A leucine in one of the target's strands lay against two hydrophobic side chains of the starting nanobody. That target was a ChsH2 C-terminal OB-fold domain-containing protein from Alphaproteobacteria. Every structure and outcome here was computed, and none came from an assay.

Target sequence: MKRPVQENLFEEGPPPRLLGSRCRETGELFYPVQAMNPVTHREGTMEQVALPSTGVLLNFSRIARAAPGLPSPFAIGIIALDGGPTLTAQLTDWQDVDLRTGMPVEMTLGCVRTEPDGTSLIGPQYRPAGGSRT

Starting nanobody: DVQLVESGGGLVQPGGSLRLSCAASESIFRGNVMAWYRQGPGEQRELVAVISARGIAGYADSVKGRFTISRDNAKNMVYLLMSNLRPEDTAVYYCNRVSSTPWGQGTQVTVSS

Predicted structure:
């Protein structure tokens, strides 16, 4: 059994993308979806958008033993998405790669947690992206 | 015409400090993750530090605790404060938007007794 970890958090793609907001006045992107611009404090300026699927790994941590239901071993990263929003997310496909600050990453969907009844919760994960981008 | 200008390099003794500056065009700088890279003699260019548009920084392991990246969004400037410098920090230092070309001329840092 599989279901999304949270409603209205992402679109499946291809490619999968997080949902967020853009301010029509400033062009600034935000995550998650916001009813009000948190910088200008103006209402009525925000539109829901799919965010860029790629970004830059700013920092990361590896945890050898995760809590029950989480992947083990487990890694989490702080990611600056292309376009500006910063977020924390699980990393995947990392064990055979030297994770480095500044590394390009891309979003994928995968099991972020398994519930006690065996249900897989599907959510956003980030993985090392191939090669240099031009 | 000029899109990236690095400055502040020089000759310094081991254990010394330098502060590098980078002036970037608005198109490179605004809203983007900025980084410092370095290229030592005979080596490939390597990332040293990154900073997001909102000021969240990350560092290569070799410089953690010794270097501090910062930015001034009003002036389109990126800085690298380097402390406790070692001979292996000798390199030409470059700034850029992450994963982007072209490059500036860089600024030479030489750590030598």
């Amino acid at each position: 059994m599989k279901r999304p970890v949270q409603e209205n958090l992402f679109e499946e793609g291809p490619p999968p993308r997080l949902l967020g907001s853009r301010c029509r006045e400033t062009g600034e992107l935000f995550y998650p979806v916001q009813a009000m611009n948190p910088v200008t404090h103006r209402e009525g300026t925000m539109e829901q958008v799919a965010l860029p699927s790629t970004g830059v790994l700013l920092n990361f941590s590896r945890i050898a033993r995760a809590a029950p239901g989480l992947p083990s071993p487990f890694a989490i990263g702080i990611i600056a998405l292309d376009g500006g929003p910063t977020l924390t997310a699980q990393l995947t496909d990392w064990q055979d790669v030297d994770l480095r600050t500044g590394m390009p990453v891309e979003m994928t969907l995968g099991c972020v947690r398994t519930e006690p009844d065996g249900t897989s919760l599907i959510g956003p994960q980030y993985r090392p992206a191939g090669g240099s981008r031009t | 015409d000029v899109q990236l200008v690095e400055s502040g390099g020089g000759l310094v003794q081991p254990g010394g400090s330098l502060r590098l500056s980078c002036a970037a065009s608005e198109s490179i700088f605004r809203g983007n993750v900025m980084a410092w890279y370095r290229q030592g003699p005979g080596e490939q260019r390597e990332l040293v530090a990154v900073i997001s548009a909102r000021g969240i920084a990350g560092y290569a392991d070799s410089v953690k605790g010794r270097f501090t990246i910062s930015r001034d969004n009003a002036k389109n400037m990126v800085y690298l404060l380097m402390s406790n410098l070692r001979p292996e920090d000798t390199a030409v230092y470059y700034c850029n938007r992450v994963s982007s070309t072209p490059w500036g001329q860089g600024t030479q840092v030489t750590v030598s007794s």

The leucine was the target's Leu58, met by the binder's Val50 and Ile56 (numbered sequentially, not by an antibody scheme). The binder's Val33 and Val98 rested on target Val56, its Arg54 paired with target Glu28, and its Leu47 and Tyr59 reached target Thr101.

## Trial 1: positions 50 and 99

Changing valine 50 to tyrosine in CDR2, together with serine 99 to glycine in CDR3, greatly reduced predicted binding. Val50 had touched target Leu58, while Ser99 had no stable partner. The variant could not be placed reliably. Crowding by the ring or a floppier loop might have been responsible, but neither substitution was tested alone.

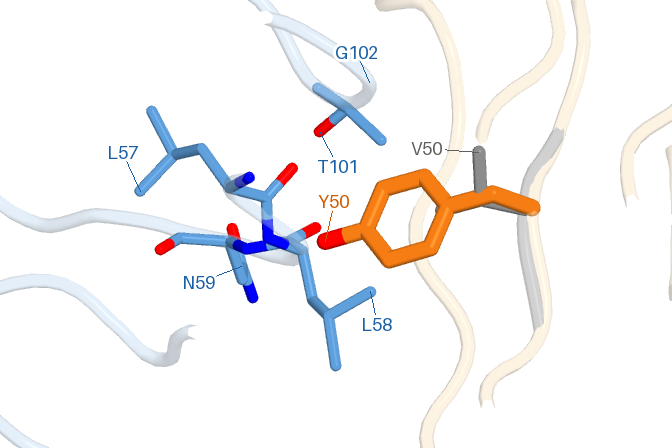
Valine 50 to tyrosine, laid onto the earlier pose near target Leu58 and Thr101, with the old side chain gray, the new one orange and target residues blue. Here and below, any dashes link polar atoms that lie close in one sampled model; the discussion ignores those that don't recur across predictions.

## Trial 2: position 31

Substituting glycine 31 to arginine in CDR1 was predicted to strengthen binding. Glycine had only grazed target Gly84. Arginine hydrogen-bonded to the backbone of target Thr26 and Gly27 and lay along Glu28, so the gain probably came from reaching unused surface. This design became the current lead.

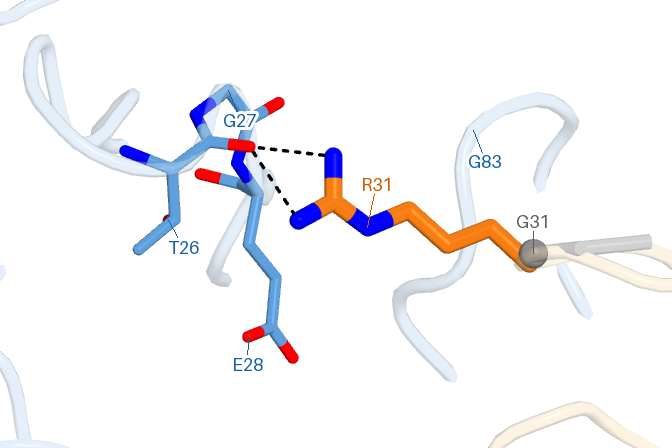
Glycine 31 to arginine, beside target Thr26, Gly27 and Glu28.

## Trial 3: position 98

Valine 98 to phenylalanine, in CDR3, was far inferior by the score. The ring kept valine's contact with target Val56 and added Pro104. The binder's Arg31 gained a salt bridge to target Glu28 and contacts with Gly83, but lost its bond to Gly27, and framework Leu47 left target Thr101. The extra bulk may have shifted the whole binder.

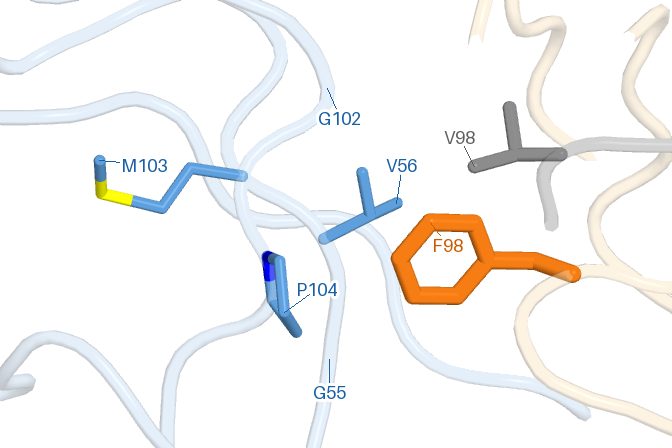
Valine 98 to phenylalanine, near target Val56 and Pro104.

## Trial 4: position 52

Predicted binding was sharply reduced by serine 52 to methionine, in CDR2. Serine had sat against target Leu58 and hydrogen-bonded to Thr86. With methionine, no dependable arrangement emerged, which suggested too little room for a long side chain.

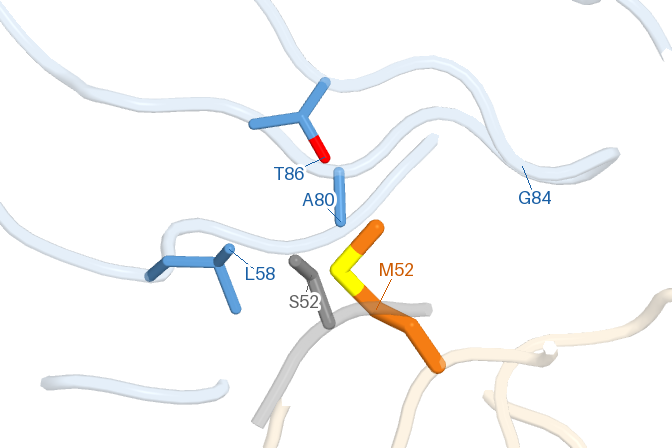
Serine 52 to methionine, near target Leu58 and Thr86.

## Trial 5: position 54

Arginine 54 to aspartate, in CDR2, left predicted binding essentially unchanged. A salt bridge to target Glu28 and a hydrogen bond to the Leu29 backbone gave way to a hydrogen bond with Thr86. Since even a charge reversal was tolerated, the bridge apparently contributed little. The current lead kept its arginine.

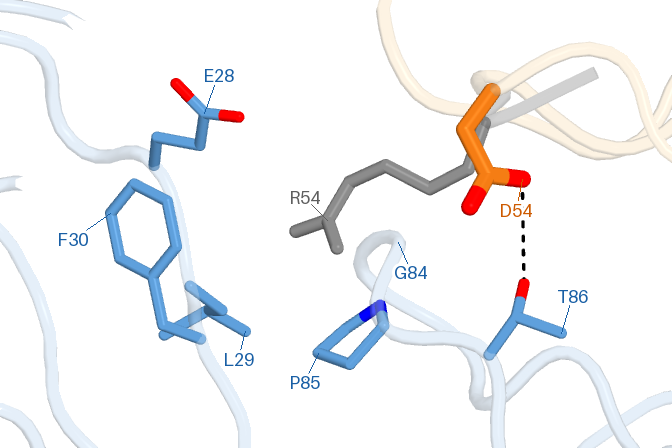
Arginine 54 to aspartate, with target Glu28, Leu29 and Thr86.

## Trial 6: position 31

With arginine 31 to threonine, the design was about level by the score. Contacts with target Thr26, Gly27 and Glu28 were exchanged for a fit against Gly83, including a hydrogen bond between backbones. The binder's Val33 also reached target Ala80, and its Arg54 reached Gly84. These gains seemed to offset the losses, and Arg31 stayed.

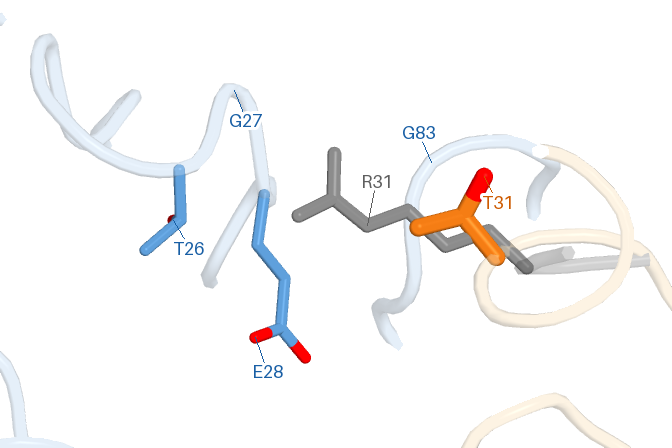
Arginine 31 to threonine, near target Gly27, Glu28 and Gly83.

## Trial 7: position 52

Serine 52 to aspartate was predicted to weaken binding greatly. Aspartate preserved both of serine's contacts, with target Leu58 and Thr86. However, the binder's Arg31 and Arg54 lost their bonds to the target backbone at Gly27 and Leu29, and its Val33 left target Val56. A carboxylate is costly to strip of water, and this one probably sat poorly beside a leucine.

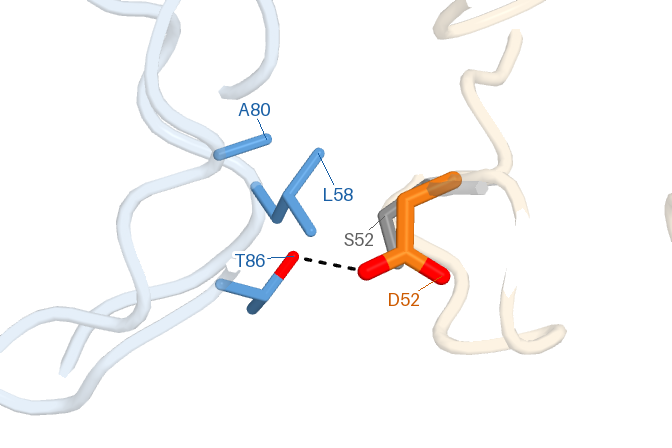
Serine 52 to aspartate, with target Leu58, Ala80 and Thr86.

## Trial 8: position 52

The substitution of serine 52 to alanine was superior by the score. Alanine still touched target Leu58 but gave up the hydrogen bond to Thr86. Taken with methionine and aspartate, this implied that being small and nonpolar mattered more here than that bond. The alanine design became the current lead.

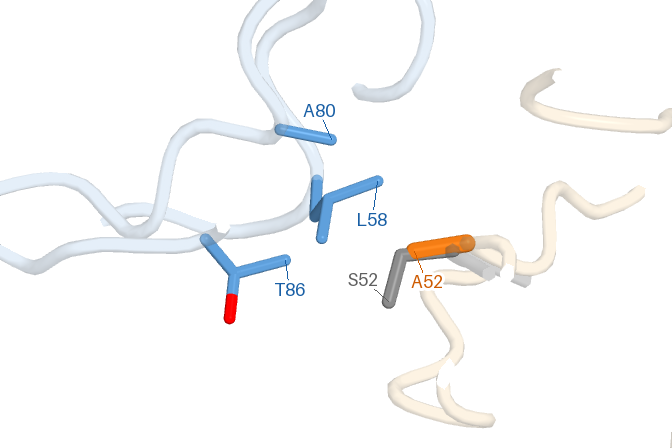
Serine 52 to alanine, with target Leu58, Ala80 and Thr86.

## Trial 9: position 30

Predicted binding was much the same after arginine 30 to glutamine, in CDR1. Arginine had merely brushed target Thr26, and glutamine found no lasting partner, as might be expected at the fringe of an interface. The substitution was not kept.

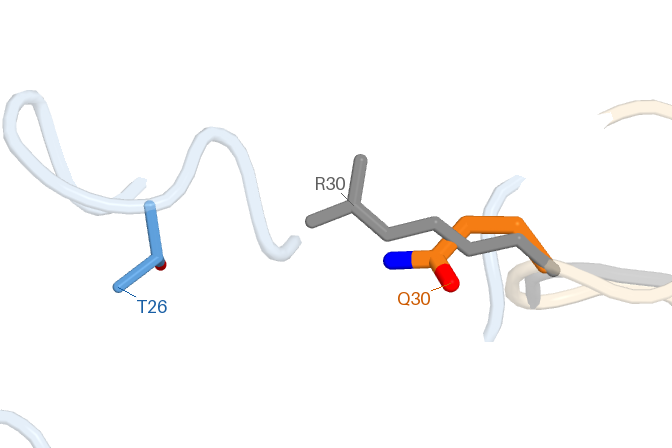
Arginine 30 to glutamine, near target Thr26.

## Trial 10: position 54

Arginine 54 to aspartate, now alongside Ala52, again left predicted binding about unchanged. The bonds to target Glu28 and Leu29 disappeared, and aspartate both leaned on Thr86 and hydrogen-bonded to it. The trade appeared even, and the current lead stood.

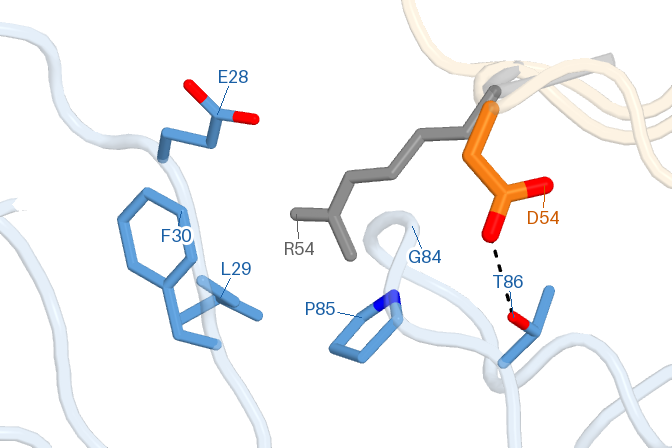
Arginine 54 to aspartate, among target Glu28, Leu29 and Thr86.

## Trial 11: position 58

The binder's glycine 58 to tyrosine, in CDR2, brought a large reduction in predicted binding. Glycine had lightly touched target Leu58 and Thr101, whereas the ring pressed against target Leu58 and Asn59. The binder's Arg30, Arg31 and Val33 gained contacts too. Yet its Val50 lost target Leu58, and its Tyr59 lost a backbone hydrogen bond to target Thr101. The ring may have acted as a wedge.

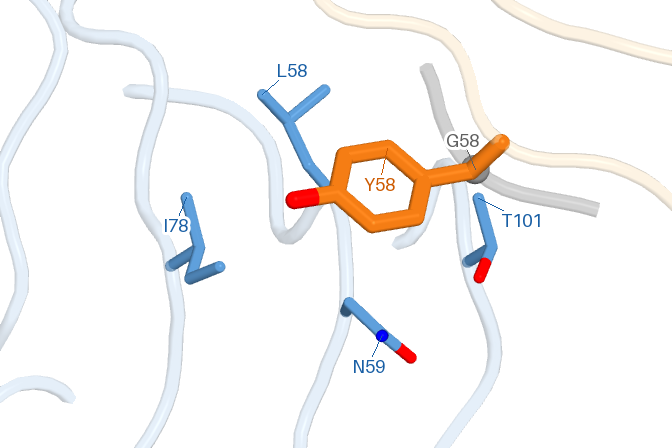
Glycine 58 to tyrosine, near target Leu58, Asn59 and Thr101.

## Trial 12: positions 31 and 99

Together, arginine 31 to phenylalanine and serine 99 to histidine improved predicted binding. Phenylalanine gave up arginine's hydrogen bonds but lay across target Gly27 and Glu28, while its backbone bonded to that of Gly84. Glycine leaves the main chain exposed, which can suit a flat ring. Where serine had been unengaged, histidine hydrogen-bonded to the backbone of target Gly102 and rested on Pro104. The binder's Val50 lost a contact with target Thr101. The credit could not be divided, and both substitutions entered the current lead.

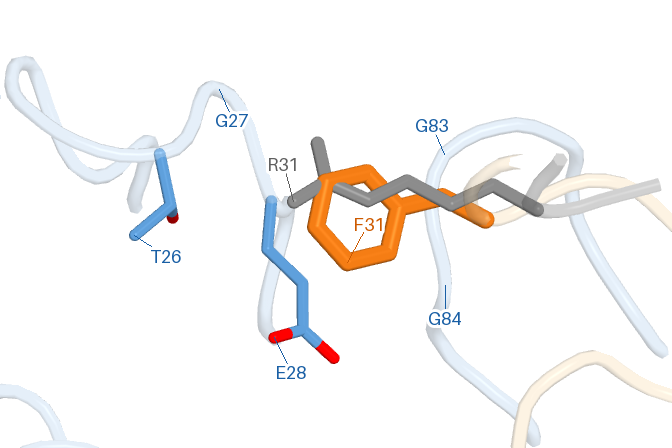
Arginine 31 to phenylalanine, with target Gly27, Glu28 and Gly84.

## Trial 13: position 59

Tyrosine 59 to proline, in CDR2, made no clear difference by the score. The backbone hydrogen bond to target Thr101 dwindled to a faint contact, consistent with proline having no amide hydrogen to donate. That bond seemed dispensable by itself, though Tyr59 was retained.

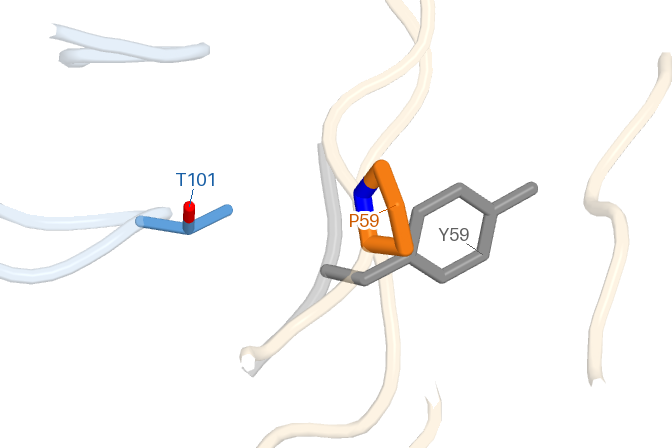
Tyrosine 59 to proline, beside target Thr101.

## Trial 14: position 54

Arginine 54 to serine was predicted neither to strengthen nor to weaken binding appreciably. The salt bridge to target Glu28 vanished and serine only skimmed Thr86, while the binder's Ala52 regained contact with target Leu58. Water may compete for such ion pairs, limiting their worth. The current lead was unaltered.

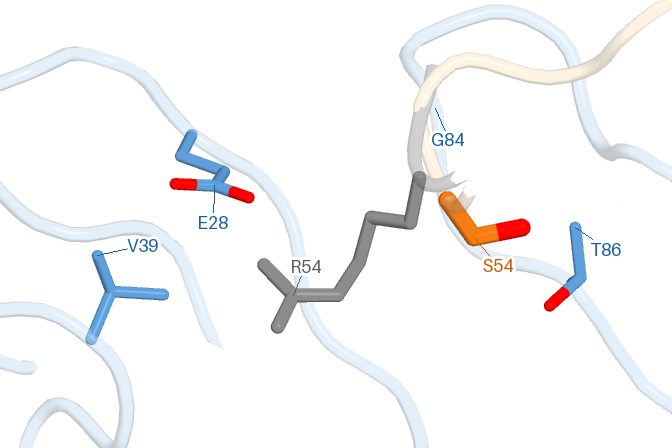
Arginine 54 to serine, near target Glu28 and Thr86.

## Trial 15: position 54

After arginine 54 to lysine, predicted binding was roughly unchanged. Lysine preserved the salt bridge to target Glu28, while the binder's Ala52 met target Leu58 and its Ile56 reached target Ile78. Positive, negative and neutral residues had thus fared alike here, and arginine remained.

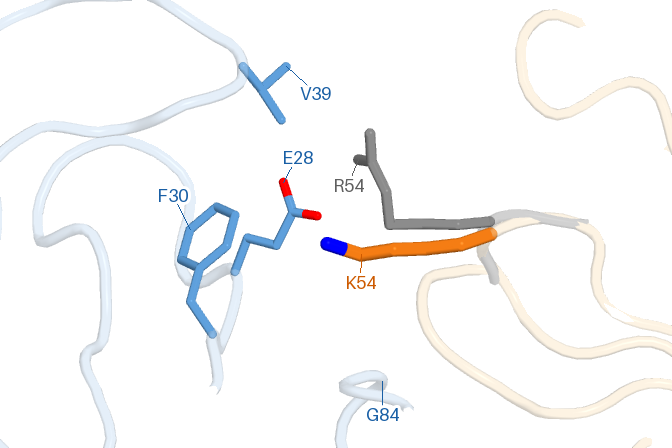
Arginine 54 to lysine, near target Glu28 and Phe30.

## The resulting design

The best design came from trial 12 and differed from the start by Phe31, Ala52 and His99. It was far superior to the start by the score, with a confidently modelled interface.

Final nanobody: DVQLVESGGGLVQPGGSLRLSCAASESIFRFNVMAWYRQGPGEQRELVAVIAARGIAGYADSVKGRFTISRDNAKNMVYLLMSNLRPEDTAVYYCNRVHSTPWGQGTQVTVSS

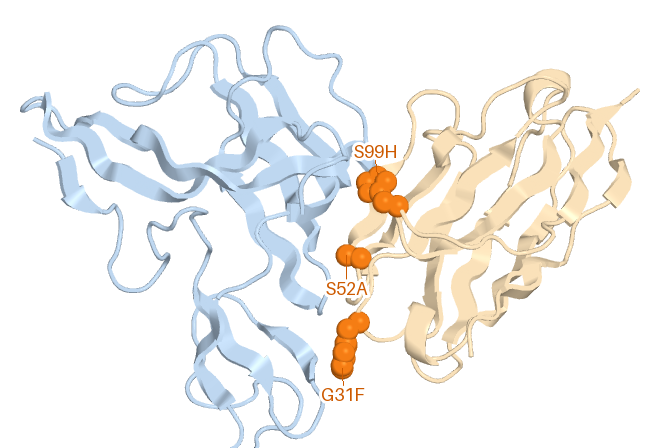
The whole final complex, with the target pale blue, the binder pale orange and side chains that differ from the start as orange spheres.

For this target, the predictions favored compact hydrophobic contacts: binder Val50 and Ile56 on target Leu58, binder Val98 on target Val56, and binder Leu47 on target Thr101 and Gly102. Position 52 did best when small and nonpolar. Position 31 benefited from a side chain able to engage the target's surface around Gly27 or Gly83, and the best pairing put phenylalanine there with histidine at 99, against target Gly102 and Pro104. Binder positions 30, 54 and 59 tolerated the substitutions tried.

The predictions disfavored length or negative charge at binder position 52, aromatic bulk at 58 or 98, and Tyr50 combined with Gly99. Near the hydrophobic patch, they favored a close fit over extra contacts that displaced existing ones.